# A nanobody against a RelE/ParE family toxin

The starting design was a nanobody that sat across a helix and a neighbouring strand of a type II toxin-antitoxin system RelE/ParE family toxin from Nitrospirillum amazonense. All structures and binding outcomes here were computed, and none was tested experimentally.

Target sequence: MLNLYFLPVAQSEIEAARQWYDDQLPDLGTRFLIAVDGVLARIQENPQQFPVVRAVSRRAIINGFPYALYFKVSGGNVYVTGCVHMRRHPRRWRR

Starting nanobody: EVQLVESGGGLVQAGGSLRLSCVASGINFQSATMAWYRQPPGNERDWVATIGIFTTEYADSVKGRFTVSRDNAKNTLYLQMNSLEPEDTATYYCWDKLNKIWGQGTLVTVSS

Residues are numbered sequentially along each chain, rather than by an antibody scheme.

The binder's CDR2 loop occupied the middle of the site. Its Ile53 lay against target Phe6 and Leu40, its Phe54 nestled among target Phe6, Ile14, Leu33, Val36, Asp37 and Leu40, and its Thr55 covered target Leu33 and Ile34. All three hydrogen-bonded through their backbones to target Asp37, as did the Thr55 side chain.

In CDR1, binder Asn28 hydrogen-bonded to target Asn3, while binder Ser31 touched target Leu4 and made a backbone hydrogen bond to target Gln44. In CDR3, binder Leu98 rested on target Met1, Gln44 and Glu45.

Each mutant was compared with the parent sequence, the best design up to that point.

## CDR2 and its flanking loops

The first mutant combined Asn28 to Asp with Ile53 to Gly, and it underperformed badly in silico. It could not be placed reliably on the target, so its contacts were unknown. Glycine removed the side chain that had covered target Phe6 and Leu40, and aspartate put a charge where an amide had met target Asn3. Either could have been costly.

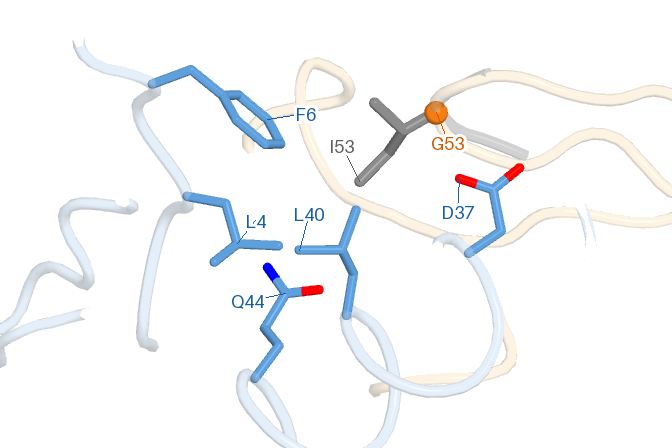
Ile53 to Gly near target Phe6, Asp37 and Leu40, with the old side chain in gray, the new residue in orange and target residues in blue. Dashes in these pictures mark polar contacts in a single prediction; only those that persist from model to model count as bonds in the text.

Next came Gly52 to Pro, Phe54 to Ile, Thr55 to Tyr and Lys100 to Arg. Computed binding fell steeply, again without a dependable pose. Proline restricts the backbone, isoleucine lacks a ring, and tyrosine carries its hydroxyl much farther out than threonine, so the edits may have disrupted the fit of CDR2 around target Asp37.

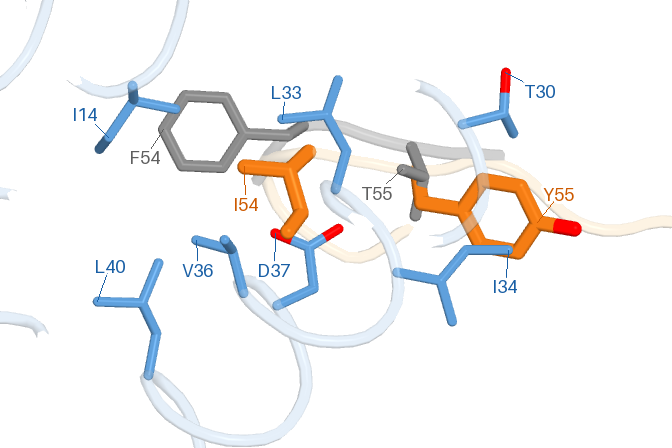
Phe54 to Ile and Thr55 to Tyr near target Leu33, Ile34 and Asp37, with the mutant laid onto the earlier pose.

With Asn28 to Leu, Ser31 to Tyr, Phe54 to Ile and Leu98 to Glu, the mutant greatly underperformed in silico. Its position on the target was unresolved. All three loops had changed, which left the cause open, although the new glutamate might have been repelled by target Glu45.

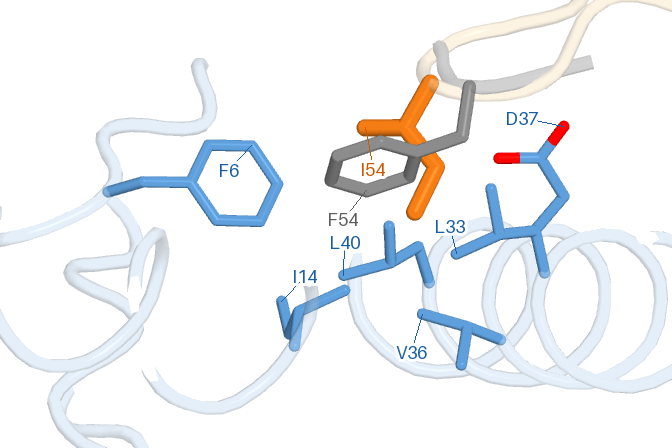
Phe54 to Ile among target Phe6, Ile14, Leu33 and Leu40.

Pairing Phe54 to Leu with Asn99 to Tyr sent computed binding down. No convincing pose emerged. Binder Asn99 had only grazed target Met1, whereas Phe54 had been deeply engaged, making the lost ring the likelier cause. Leucine is hydrophobic too, but offers a smaller surface.

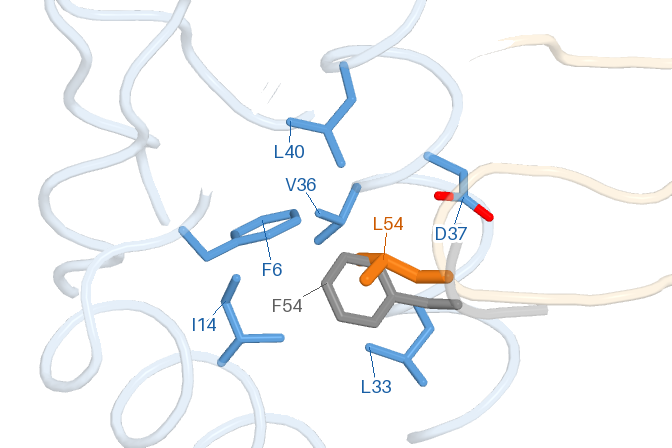
Phe54 to Leu among target Phe6, Ile14, Val36 and Leu40.

Leu98 to Lys, made alone, underperformed in silico. A lysine near target Glu45 might look like a ready salt bridge, but the model found no trustworthy arrangement. The leucine's nonpolar contact with target Met1, Gln44 and Glu45 was probably worth more than the added charge.

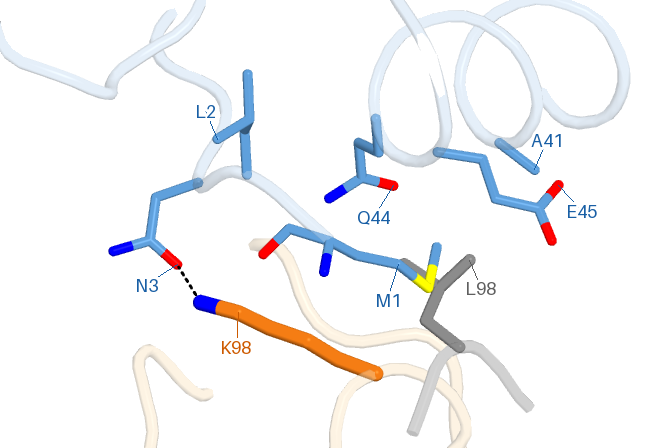
Leu98 to Lys beside target Met1, Gln44 and Glu45.

Computed binding dropped sharply with Ser31 to Gly, Ile53 to Leu, Phe54 to Ile and Leu98 to Thr. This pose was also uncertain. Three edits shortened side chains that had touched the target and the other reshaped one, so packing may have loosened throughout.

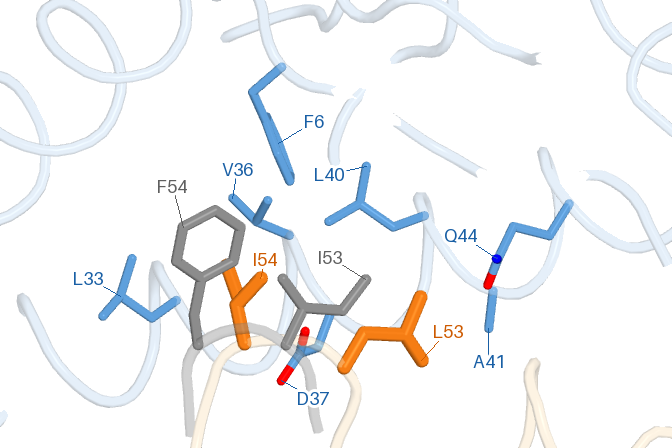
Phe54 to Ile and Ile53 to Leu near target Phe6, Asp37 and Leu40.

A mutant carrying Ile53 to Phe and Phe54 to Trp outperformed the parent sequence in silico. Binder Phe53 kept the contacts with target Phe6 and Leu40 and extended to Leu4 and Gln44. Binder Trp54 reached target Gln11 while giving up Val36 and Leu40. The backbone bonds to target Asp37 survived, and binder Ser31 now touched target Asn3 and hydrogen-bonded to the backbone of target Leu4. Broader aromatic coverage of the patch between strand and helix plausibly helped, though neither edit was isolated. Both entered the parent sequence.

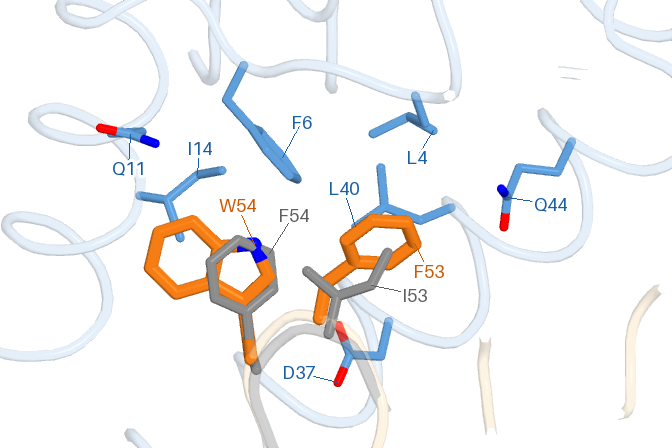
Phe54 to Trp and Ile53 to Phe near target Leu4, Phe6, Gln11 and Leu40.

## CDR1 and the target's N-terminal strand

Gln30 to Lys, Ser31 to Lys, Gly52 to Pro and Leu98 to Asp together brought a large fall in computed binding. The mutant had no reliable placement. A long lysine replaced the serine that had fitted against the target strand, and a negative charge arrived near target Glu45. Both were plausible liabilities, as was the proline.

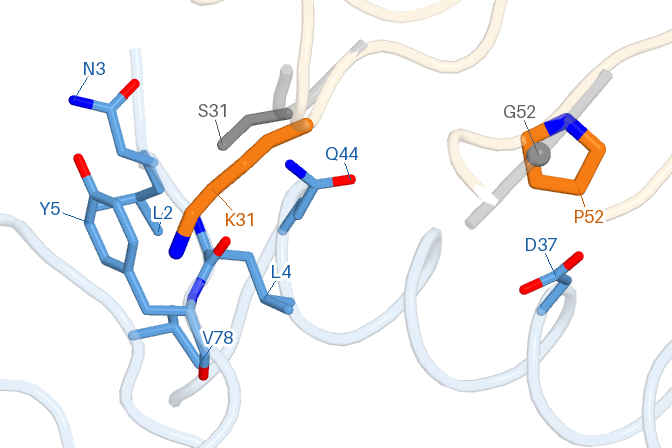
Ser31 to Lys and Gly52 to Pro near target Asn3, Leu4 and Asp37, with the mutant laid onto the earlier pose.

Ser31 to Thr, on its own, underperformed in silico. The serine had touched target Asn3 and hydrogen-bonded to target Leu4 and Gln44, whereas the threonine merely brushed Gln44. In this version of the loop, an extra methyl group apparently upset the fit.

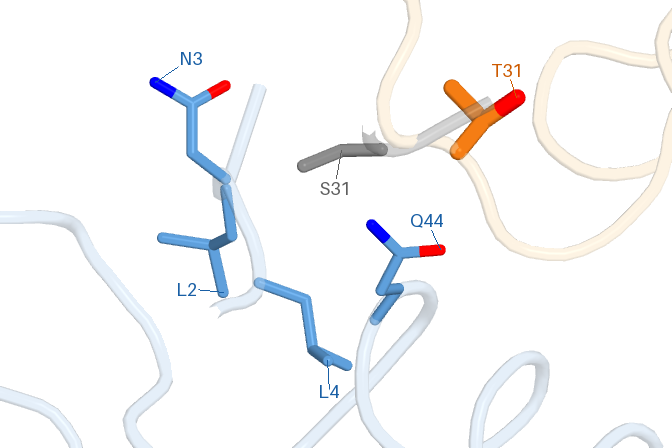
Ser31 to Thr beside target Asn3, Leu4 and Gln44.

When the edit was Ser31 to Tyr, computed binding went far down. The ring lay against target Leu4 and Tyr5, but the serine's hydrogen bonds were gone, and binder Phe53 lost touch with target Gln44. The new packing seemed a poor exchange for those interactions.

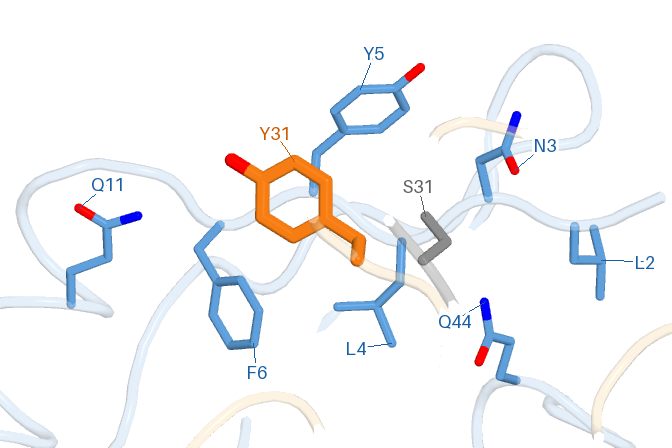
Ser31 to Tyr beside target Leu4, Tyr5 and Gln44.

Phe29 to Gly raised computed binding. The phenylalanine had made no consistent contact with the target, and the glycine only skimmed target Met1 and Asn3. The changes lay with its neighbours: binder Ile27 settled against target Met1, and the backbones of binder Asn28 and Gln30 hydrogen-bonded to target Asn3, replacing contacts made by the Asn28 side chain and Ser31. Glycine probably let the loop take a better-fitting shape. The edit was carried forward.

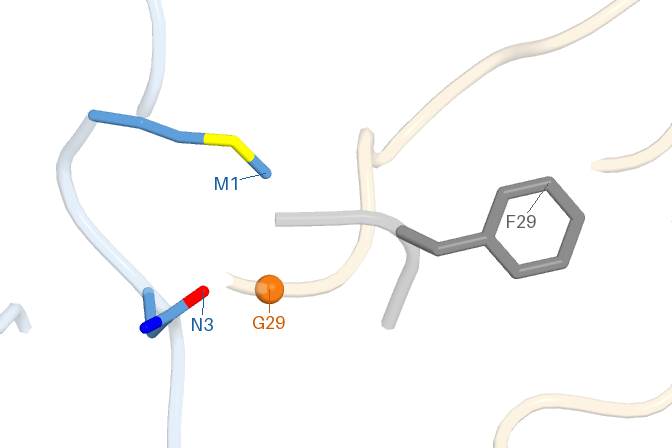
Phe29 to Gly near target Met1 and Asn3, with the old binder laid onto the new pose.

## The helix from Leu33 to Glu45

The mutant with Ala32 to Met, Trp54 to Val, Thr55 to Val and Lys100 to Arg underperformed by a wide margin in silico. Binder Val54 fell short of target Gln11 and Ile14, and binder Val55 lacked the hydroxyl that had bonded to target Asp37. Binder Met32 lost the alanine's contact with target Ala41 and its backbone bond to Gln44. In the parent sequence, Lys100 now formed a salt bridge with target Glu45, which arginine did not keep. With so many losses, no single edit could be blamed.

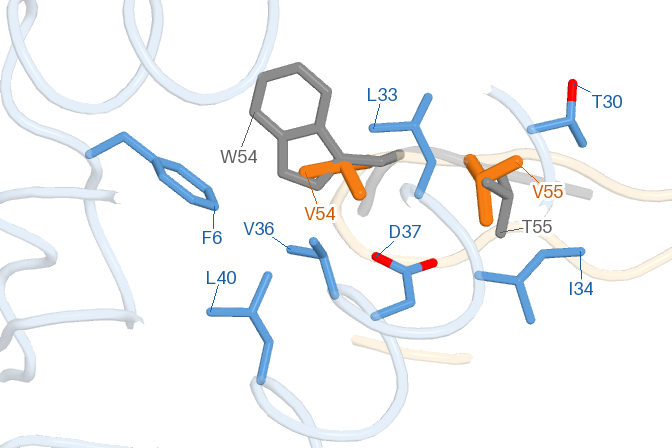
Trp54 to Val and Thr55 to Val near target Phe6, Leu33, Ile34 and Asp37.

Asn28 to Gly, Ala32 to Asn, Thr33 to Arg and Glu57 to Trp lowered computed binding greatly. Binder Asn32 hydrogen-bonded to target Gln44, binder Arg33 bonded to the backbone of target Asp37, and binder Trp57 kept the contact with target Ile34. However, hydrogen bonds disappeared between binder position 28 and target Asn3, binder Gln30 and target Gln44, and binder Thr55 and target Asp37. The new polar contacts apparently failed to compensate.

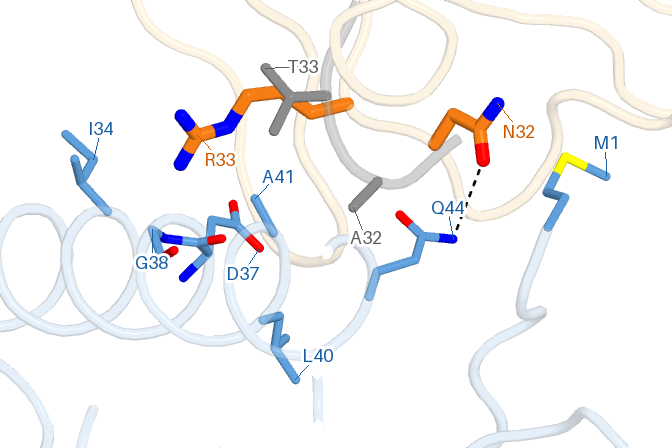
Ala32 to Asn and Thr33 to Arg near target Asp37, Ala41 and Gln44.

Another mutant combined Phe53 to Trp, Trp54 to Phe, Glu57 to Tyr and Lys100 to Asp, and it strongly underperformed in silico. Binder Trp53 touched the same residues as before, and Phe54 resumed its original contacts. Binder Tyr57 hardly reached target Ile34. Binder Asp100 lost the salt bridge to target Glu45, although binder Lys97 gained one. The charge reversal was a reasonable suspect, but the contacts did not fully explain so large a drop.

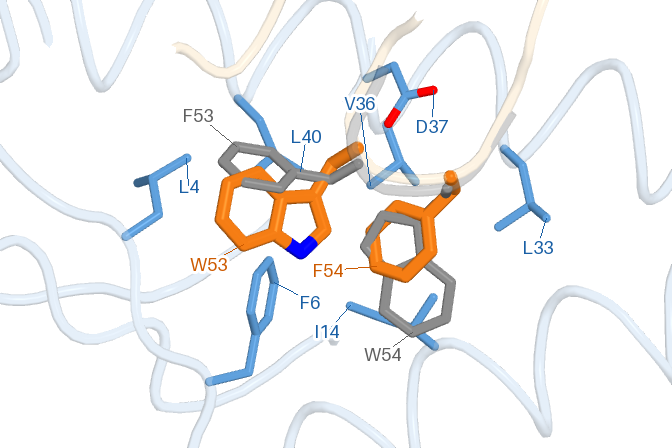
Trp54 to Phe and Phe53 to Trp near target Leu4, Phe6, Leu33 and Leu40.

## The rim around Met1, Gln44 and Glu45

Leu98 to Lys was tried again on the current parent sequence, and computed binding plunged. The lysine still touched target Met1 and Gln44 but lost Glu45, forming no salt bridge. Binder Lys97 gained contact with target Ala41, while binder Ile27 and Asn28 let go of target Met1 and Asn3. The leucine may therefore have helped seat CDR1 as well.

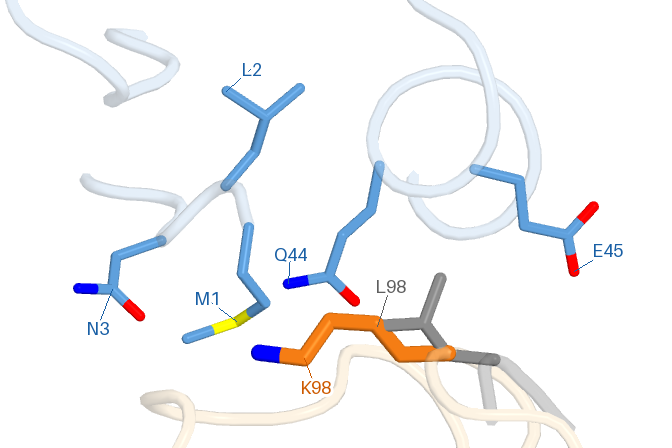
Leu98 to Lys near target Met1, Asn3, Gln44 and Glu45.

With Gln30 to Gly, Ser31 to Thr, Ala32 to His and Trp54 to Phe, computed binding went up. Binder Phe54 regained target Val36 and Leu40, binder Thr31 made a backbone hydrogen bond to target Gln44, and binder Lys97 formed a salt bridge with target Glu45. Meanwhile, binder positions 28, 30 and 32 lost their backbone bonds, so the contacts only partly explained the gain. Threonine at 31 had been harmful alone, and perhaps the neighbouring glycines now gave it room. All four edits joined the parent sequence, with none individually credited.

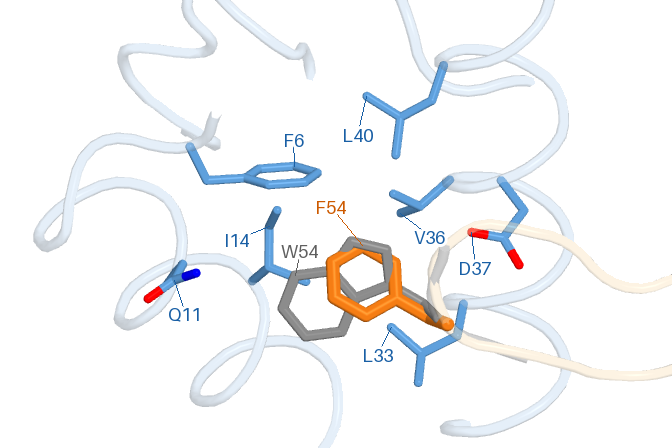
Trp54 to Phe among target Phe6, Ile14, Val36 and Leu40.

The single edit Asn99 to Thr underperformed heavily in silico. The threonine pressed against target Met1, which asparagine had only grazed. Binder His32 also reached Met1, and binder Thr31 gained a hydrogen bond to target Asn3. These added contacts did not explain the decline.

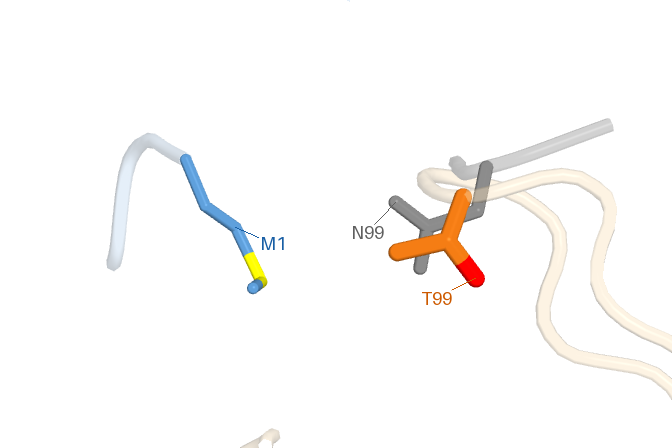
Asn99 to Thr beside target Met1.

Gly30 to Glu, Thr31 to Ile, Phe53 to Ile and Lys97 to Ser produced a steep decrease in computed binding. Binder Glu30 gained a backbone bond to target Asn3, and Ile31 kept the one to target Gln44. Binder Ile53 still met target Leu4, Phe6 and Leu40, though with a smaller side chain. The clearest loss was the salt bridge between binder Lys97 and target Glu45, which may have contributed.

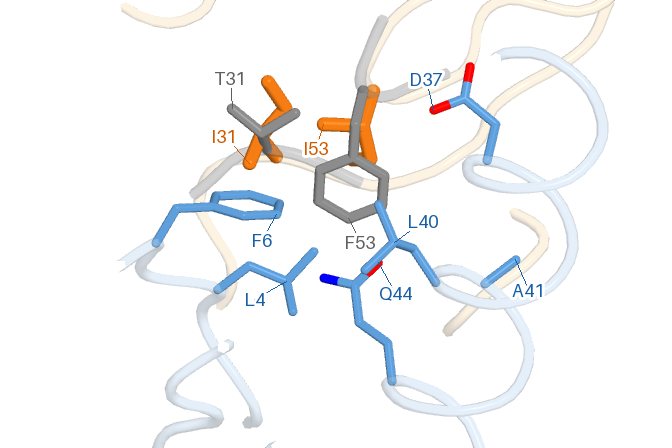
Phe53 to Ile and Thr31 to Ile near target Leu4, Phe6, Leu40 and Gln44.

## What this target wants from a binder

The best design carried Phe29 to Gly, Gln30 to Gly, Ser31 to Thr, Ala32 to His and Ile53 to Phe, with position 54 back at phenylalanine. It far outperformed the starting design in silico, and its interface was predicted with confidence.

Final nanobody: EVQLVESGGGLVQAGGSLRLSCVASGINGGTHTMAWYRQPPGNERDWVATIGFFTTEYADSVKGRFTVSRDNAKNTLYLQMNSLEPEDTATYYCWDKLNKIWGQGTLVTVSS

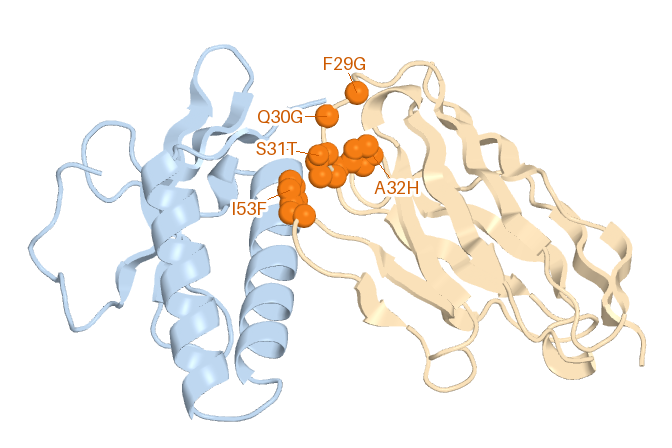
The whole final complex, with the target pale blue, the binder pale orange and side chains that differ from the start as orange spheres.

The predictions favor an interface centred on CDR2, with aromatic rings at binder positions 53 and 54 covering target Leu4, Phe6, Ile14, Leu33, Val36 and Leu40. Phenylalanine suited both positions, and tryptophan was tolerated at 54. Binder Thr55 supplied a small side chain with a hydroxyl, joining the CDR2 backbone in holding target Asp37, while binder Glu57 lay against target Ile34.

At the rim, the predictions favor nonpolar Leu98, with positively charged Lys97 and Lys100 pairing with target Glu45. In CDR1, they favor glycine at 29 and a small residue at 31 whose backbone can bond to target Gln44, with the choice of serine or threonine apparently depending on the surrounding loop.

The single edits to avoid were tyrosine at 31, lysine at 98 and threonine at 99. Aliphatic residues at 54, proline at 52 and acidic residues at 98 or 100 also accompanied lower computed binding, though always alongside other edits.